The target was an initiation factor 2B subunit 1/2 family protein from Bacillus.

Target sequence: MNIQPTFSQSVEWKDNYIQLLNQQALPERTEYLKLTSIEEVYDSIVTLKVTEERDIRVTAAFGLALAALAYPACDLEEWRAQLKADRDYLEKSNPTVNKLSSCLDRMMQSITDAKTINEAKTDLIHEAIKIQIQEENE

Starting nanobody (VHH), numbered sequentially along the chain: QVKLEESGGGLVQAGGSLRLSCAASGRTSSIIVMGWFRQTPGKERELVAAIFWSDGFTHYADSVKGRFTISRDNAKSTVYLQMNSLKPEDTAVYYCAAKAWGPDGNYWGPGTQVTVSS

This is the structural model for those sequences.
Amino acid sequence: MNIQPTFSQSVEWKDNYIQLLNQQALPERTEYLKLTSIEEVYDSIVTLKVTEERDIRVTAAFGLALAALAYPACDLEEWRAQLKADRDYLEKSNPTVNKLSSCLDRMMQSITDAKTINEAKTDLIHEAIKIQIQEENE
Amino acid sequence: QVKLEESGGGLVQAGGSLRLSCAASGRTSSIIVMGWFRQTPGKERELVAAIFWSDGFTHYADSVKGRFTISRDNAKSTVYLQMNSLKPEDTAVYYCAAKAWGPDGNYWGPGTQVTVSS
Repeated sequence: MNIQPTFSQSVEWKDNYIQLLNQQALPERTEYLKLTSIEEVYDSIVTLKVTEERDIRVTAAFGLALAALAYPACDLEEWRAQLKADRDYLEKSNPTVNKLSSCLDRMMQSITDAKTINEAKTDLIHEAIKIQIQEENE
Repeated sequence: QVKLEESGGGLVQAGGSLRLSCAASGRTSSIIVMGWFRQTPGKERELVAAIFWSDGFTHYADSVKGRFTISRDNAKSTVYLQMNSLKPEDTAVYYCAAKAWGPDGNYWGPGTQVTVSS
């Protein structure tokens, strides 16, 4: 996998996975992890592969979007219920991170007006990217 | 499948203005966000400004707030960066960037030099 310039150095959405800079390998080497499931996202936060609070919030936001892409066929209400459960799961990954809960709530709010699952998936990914862009300097 | 080309860079006196343009071609309907990064030698690229394609949401680095304005023209698939009150610290290569749907959905222009002399 080629490493291309991105809007963020630490966390990047790659269409169907998250590329995460492994901060545990620094400074000895630069290593990127490929996160393909919400469990891998959770584990990366718990095991301190990502440590800056802004990067944890962004990683969790993309983790929620990643999970939502994989839900089995269901109606929109069931899809929302799975998303809520996964939102709660990610919140537990590091209860000491400032604004993690509100970041995940922002993700949930982004899909309030969606009419279809495909619209909701698009809304989640767009919102995670906005969070990332806003976190870039703060 | 998206190509970005910058224009509008150059040499300007401190306090002056420049306007950068970035034209996107190809599958421009897949664009999510476009923006500008800048880089000085020996440093990593830093985000300057970004604009979200669908709703016009904008974000600016603290160092340029109030001086720079990002805008878009959806009909021309073009993003502009109006740079006012330029300082020598703004001297850098400015890169247009886009994130789009699809594999390897990060795109960059070749960059344009902006030089601000005192």

All structures and binding effects described here were computed, not measured.

## Trial 1

In p.Ile32Phe/p.Phe52Arg/p.Ala97Leu/p.Asn106Tyr, binder Ile32 and Phe52 had together covered the target helix at His126, Ile129 and Lys130, while Ala97 met target Phe7 and Asn106 grazed target Glu12. The set was predicted to be strongly deleterious, so the starting design remained the template, the best design so far. No reliable pose emerged; crowding, or a positive charge beside target Lys130, may have contributed.

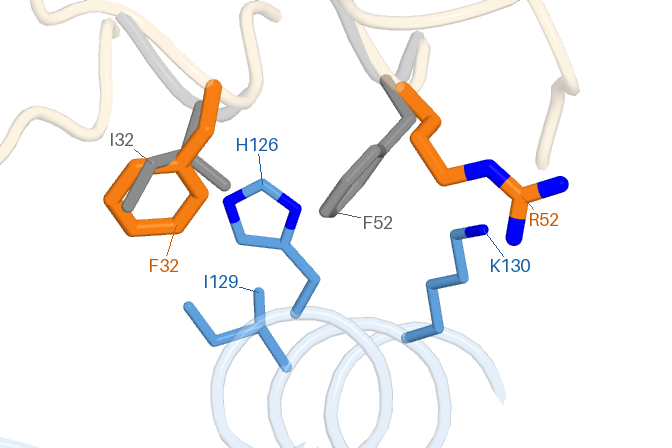
Substitutions p.Phe52Arg/p.Ile32Phe, overlaid on the template's pose near target His126, Ile129 and Lys130, with old side chains gray, new ones orange and target residues blue. Throughout, dashed lines are the polar contacts of just the one model drawn; a bond that most other predictions lack is treated as absent in the text.

## Trial 2

Before p.Ser29Phe/p.Lys99Leu/p.Trp101Tyr/p.Asp104Asn, binder Lys99 formed a salt bridge with target Glu12 and touched Phe7 and Ile129, while Trp101 lay against target Thr122, Ile125 and His126. The other two lacked steady contacts. The predicted effect was neutral, and the template stayed. Leu99 kept the packing without the salt bridge, and Tyr101 hydrogen-bonded to target His126, perhaps offsetting the losses.

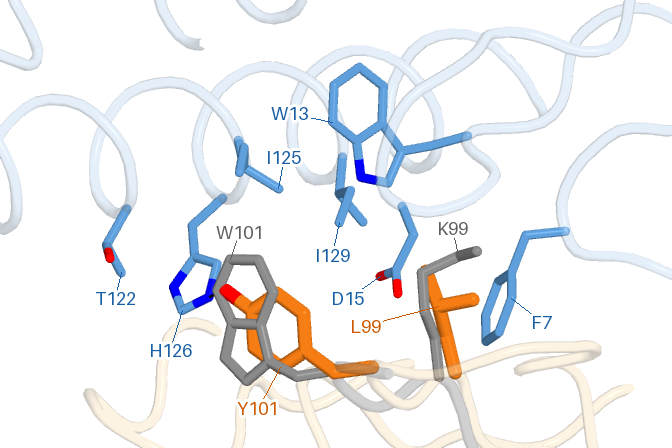
Substitutions p.Lys99Leu/p.Trp101Tyr near target Phe7, Ile125, His126 and Ile129.

## Trial 3

The set p.Phe52Leu/p.Ala97Tyr/p.Ala98Val/p.Trp101Gln replaced two aromatics resting on the target helix and two alanines near target Phe7. It was predicted to be severely deleterious and was dropped. The binder could not be placed confidently, possibly because it had lost both aromatic surfaces or because Tyr97 was too bulky.

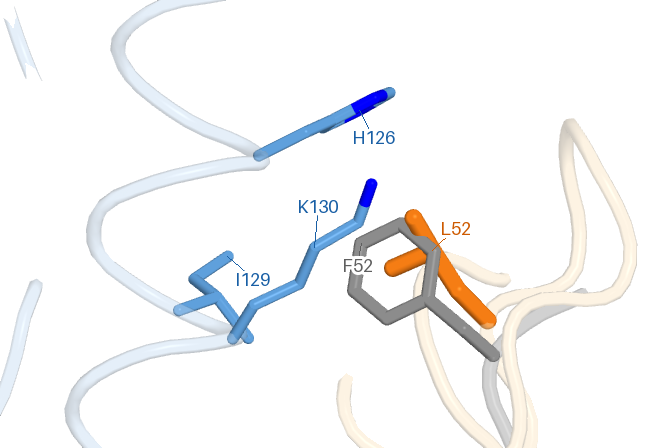
Substitution p.Phe52Leu beside target His126, Ile129 and Lys130.

## Trial 4

In p.His59Asn/p.Trp101Tyr, the CDR2 histidine had touched target Ile133 and Gln134, and the CDR3 tryptophan target Thr122, Ile125 and His126. Predicted to be beneficial, the pair entered the template. Asn59 kept the histidine's partners and added a hydrogen bond to target Asn137, while Tyr101 touched target Ile125 and hydrogen-bonded to His126. These polar contacts along the helix may explain the gain, though neither substitution was tested alone.

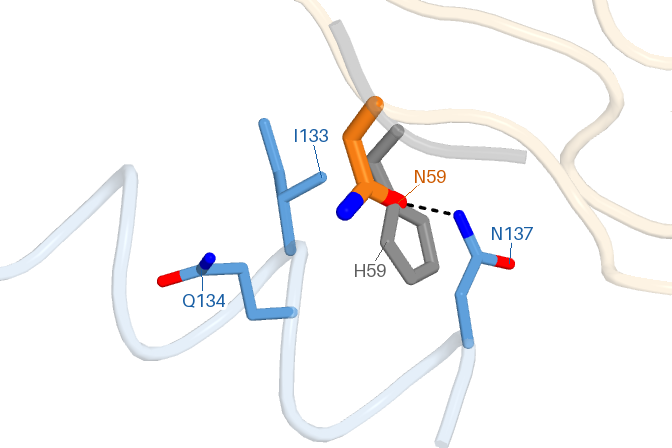
Substitution p.His59Asn with target Ile133, Gln134 and Asn137.

## Trial 5

The single substitution p.Phe57Trp enlarged a CDR2 ring that lay against target Lys130 and Gln134. It was predicted to be beneficial and was carried forward. Trp57 retained both partners and also reached target Ile133, while binder Phe52 exchanged its contact with Ile133 for one with target His126. The broader indole probably covered the helix better, outweighing packing lost elsewhere on target Phe7 and Asn137.

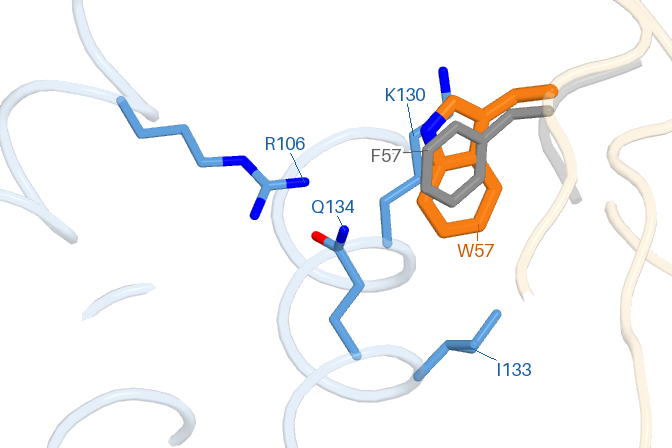
Substitution p.Phe57Trp with target Arg106, Lys130, Ile133 and Gln134.

## Trial 6

Next came p.Asp55Asn/p.Trp57Asp/p.Ala98Asn/p.Tyr101Trp. Binder Asp55 had formed a salt bridge with target Lys130, Trp57 had covered the adjoining helix, and Tyr101 had hydrogen-bonded to target His126; Ala98 had no steady partner. The combination was predicted to be highly deleterious and was discarded. No dependable pose was found, plausibly because the salt bridge and neighboring ring were removed together.

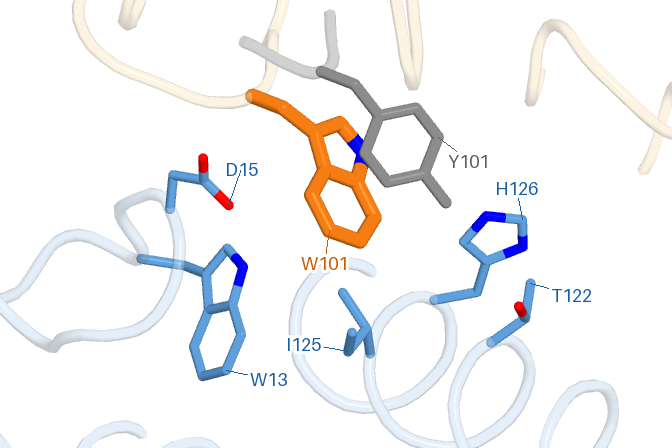
Substitution p.Tyr101Trp near target Thr122, Ile125 and His126.

## Trial 7

With p.Asn106Tyr, a CDR3 residue that hydrogen-bonded to target Glu12 became aromatic. The change was predicted to be neutral and was not kept. Tyr106 only brushed target Glu12 and Trp13, and binder Lys99 lost its packing against target Ile129. The original hydrogen bond therefore seemed dispensable.

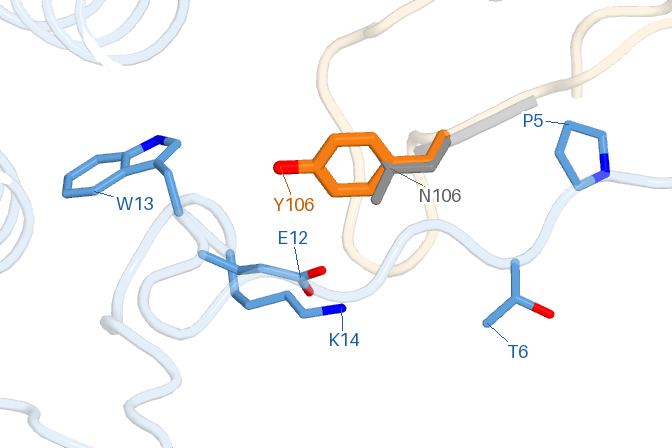
Substitution p.Asn106Tyr near target Glu12, Trp13 and Lys14.

## Trial 8

In CDR1, p.Val33Pro replaced a residue in marginal contact with target Phe7, Ile129 and Ile133. A neutral prediction left the template unchanged. Pro33 settled against target Phe7 and Ile133, but exchanging one small nonpolar residue for another apparently added little.

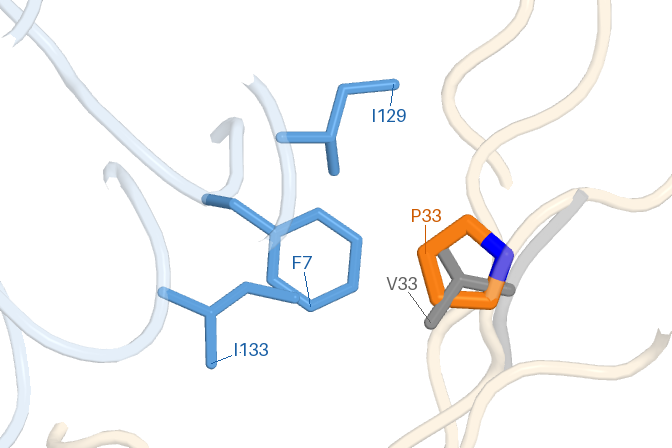
Substitution p.Val33Pro among target Phe7, Ile129 and Ile133.

## Trial 9

Before p.Phe52Tyr/p.Tyr101Leu, binder Phe52 rested on target His126, Ile129 and Lys130, and Tyr101 hydrogen-bonded to that histidine. The pair was predicted to be strongly deleterious and was set aside. Tyr52 hydrogen-bonded to target His126 but left Ile129, and Leu101 merely grazed target Asp15. Binder Ile32 and Ala50 also lost packing on the helix isoleucines, and Asn59 its hydrogen bond. Despite some new contacts elsewhere, the added hydroxyl may have disturbed a close hydrophobic fit, although Leu101 could share the blame.

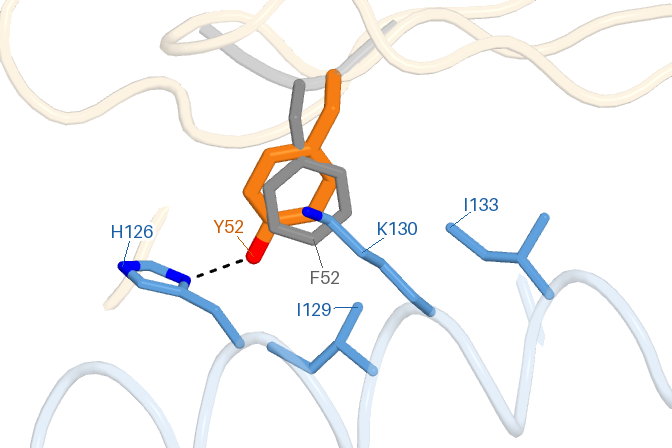
Substitution p.Phe52Tyr with target His126, Ile129, Lys130 and Ile133.

## Trial 10

The pair p.Ala50Gly/p.Phe52Tyr removed a methyl group touching target Ile133 and altered the ring lying on target His126, Ile129 and Lys130. The prediction was severely deleterious, and the template stood. No trustworthy pose remained. Tyr52 was common to this trial and the previous one, but glycine could also have left a cavity.

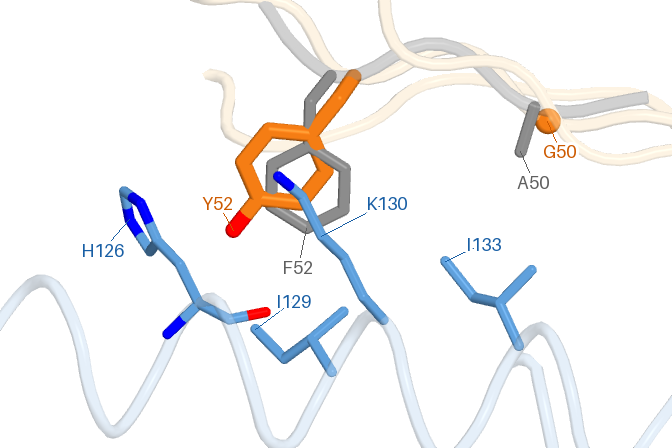
Substitutions p.Phe52Tyr/p.Ala50Gly near target His126, Ile129, Lys130 and Ile133.

## Trial 11

In p.Val33Pro/p.Trp53Met/p.Asn59His/p.Asn106Tyr, binder Val33 had made only glancing contacts and Trp53 no steady ones, while Asn59 and Asn106 had hydrogen-bonded to target Asn137 and Glu12, respectively. This variant was predicted to be beneficial and became the template.

Pro33 lay against target Ile129 and Ile133, and Met53 had no steady partner. The restored His59 touched target Ile133, Gln134 and Asn137 and kept the hydrogen bond. Tyr106 rested on target Glu12 and hydrogen-bonded to Gln132, and binder Leu47 gained a backbone hydrogen bond to target Asn137. Since Pro33 and Tyr106 had each been neutral alone, the gain may have come from their combination or from the other substitutions.

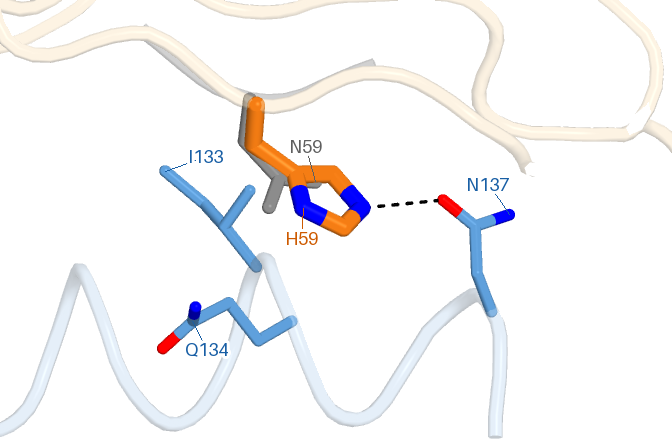
Substitution p.Asn59His beside target Ile133, Gln134 and Asn137.

## Trial 12

The set p.Ile32Gln/p.Phe52Trp/p.Asp55Arg/p.Lys99Pro changed two residues covering target His126 and Ile129, the salt-bridge partner of target Lys130, and a lysine hydrogen-bonded to the backbone of target Trp13. Predicted to be highly deleterious, it was not retained. The pose was uncertain, but Arg55 may have repelled target Lys130, and proline may have distorted CDR3.

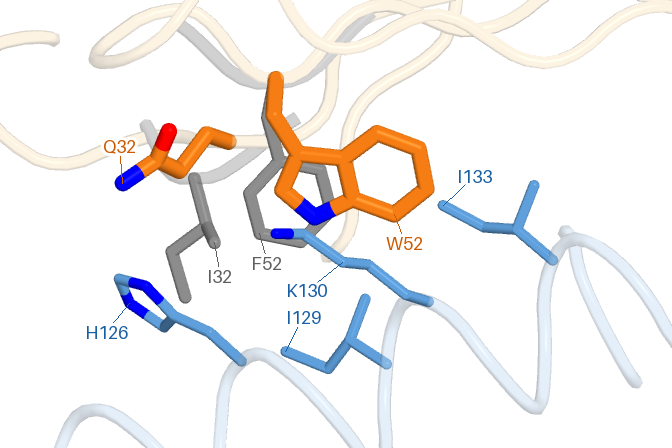
Substitutions p.Phe52Trp/p.Ile32Gln, overlaid on the template's pose near target His126, Ile129, Lys130 and Ile133.

## Trial 13

Before p.Ser54Asp/p.Asp55Ser/p.Trp57Phe/p.Tyr106Thr, binder Ser54 skimmed target His126, Asp55 and Trp57 both engaged target Lys130, and Tyr106 linked target Glu12 and Gln132. The predicted effect was strongly deleterious, so the template stayed. No confident placement resulted. Moving the negative charge probably broke the salt bridge, while the smaller residues at 57 and 106 offered less surface.

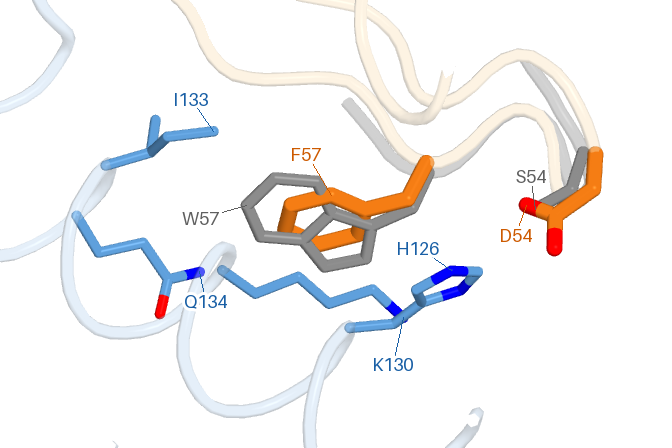
Substitutions p.Trp57Phe/p.Ser54Asp with target His126, Lys130, Ile133 and Gln134.

## Trial 14

With p.Phe52Pro/p.Tyr101Glu, two aromatics contacting target His126 were replaced. The pair was predicted to be severely deleterious and was dropped. The complex could not be modelled reliably; loss of both rings, or backbone strain from proline in CDR2, could account for this.

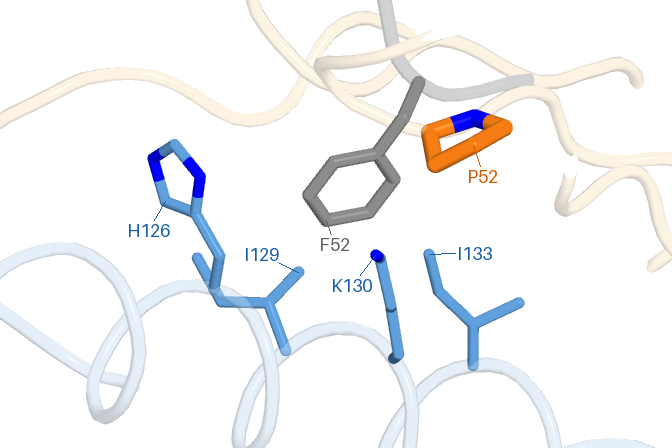
Substitution p.Phe52Pro, overlaid on the template's pose beside target His126, Ile129, Lys130 and Ile133.

## Trial 15

In p.Ser54Thr/p.Ala98Val, the serine had lightly touched target His126 and the alanine had no steady contact. The pair was predicted to be neutral and was not adopted. Thr54 met target His126 more fully, Val98 grazed target Phe7, and binder Pro103 gained a backbone hydrogen bond to target Lys14. Losses, including the bond from Tyr106 to target Gln132, may have cancelled these gains.

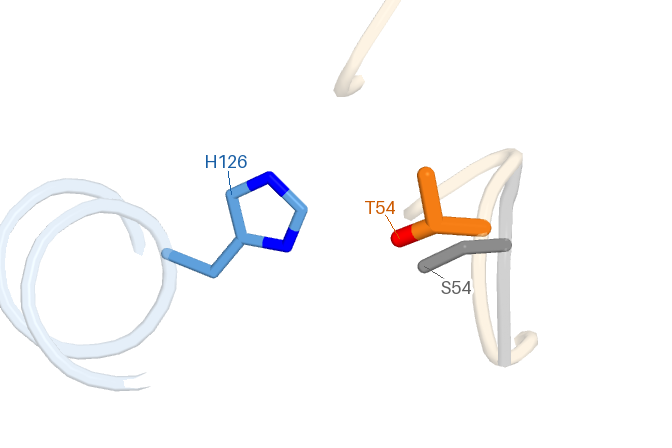
Substitution p.Ser54Thr beside target His126.

## Trial 16

The CDR3 set p.Lys99Leu/p.Asp104Asn/p.Gly105Ser/p.Tyr106Asn replaced a lysine touching target Trp13 and Ile129, two residues with little or no contact, and the tyrosine at target Glu12 and Gln132. The prediction was neutral, leaving the template in place. Leu99 rested on target Phe7 and Ile129, while Ser105 and Asn106 hydrogen-bonded to target Lys14 and Glu12, respectively. The loop apparently traded one set of contacts for a comparable one.

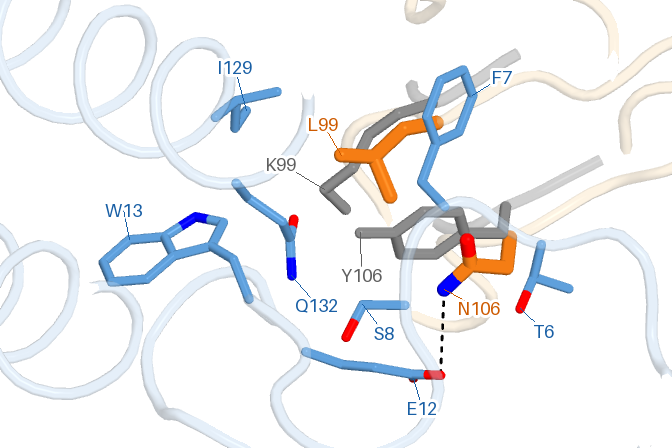
Substitutions p.Tyr106Asn/p.Lys99Leu near target Phe7, Glu12, Trp13, Ile129 and Gln132.

## Overall design and target preferences

The best design came from trial 11 and carried p.Val33Pro/p.Trp53Met/p.Phe57Trp/p.Trp101Tyr/p.Asn106Tyr. Relative to the start, these substitutions together were predicted to be strongly beneficial, and the interface was modelled with confidence.

Final sequence: QVKLEESGGGLVQAGGSLRLSCAASGRTSSIIPMGWFRQTPGKERELVAAIFMSDGWTHYADSVKGRFTISRDNAKSTVYLQMNSLKPEDTAVYYCAAKAYGPDGYYWGPGTQVTVSS

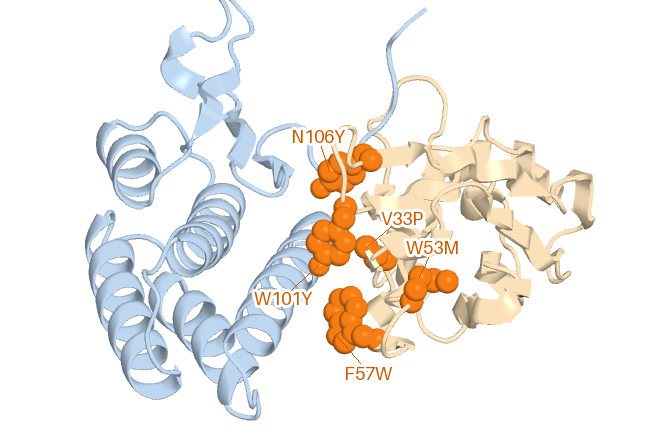
The final complex, with the target pale blue, the binder pale orange and side chains differing from the start as orange spheres.

The predictions favored nonpolar cover for target Ile129 and Ile133, supplied by binder Ile32, Leu47, small residues at 33 and 50, and the rings of Phe52 and Trp57. Only Trp57 showed a predicted benefit in isolation. Around this patch they favored polar partners: Asp55 for target Lys130, Tyr101 for target His126, and histidine or asparagine at 59 for target Asn137. Framework Phe37, Arg45 and Trp108 covered target Phe7 but were never varied. Binder position 99 tolerated lysine or leucine, and 106 asparagine or tyrosine.

The predictions argued against replacing binder Phe52, even with another aromatic, removing the negative charge at 55, or shrinking Trp57. Variants that altered Ile32 or enlarged Ala97 also fared poorly. Each of these warnings came from combined substitutions, so the individual costs remained uncertain.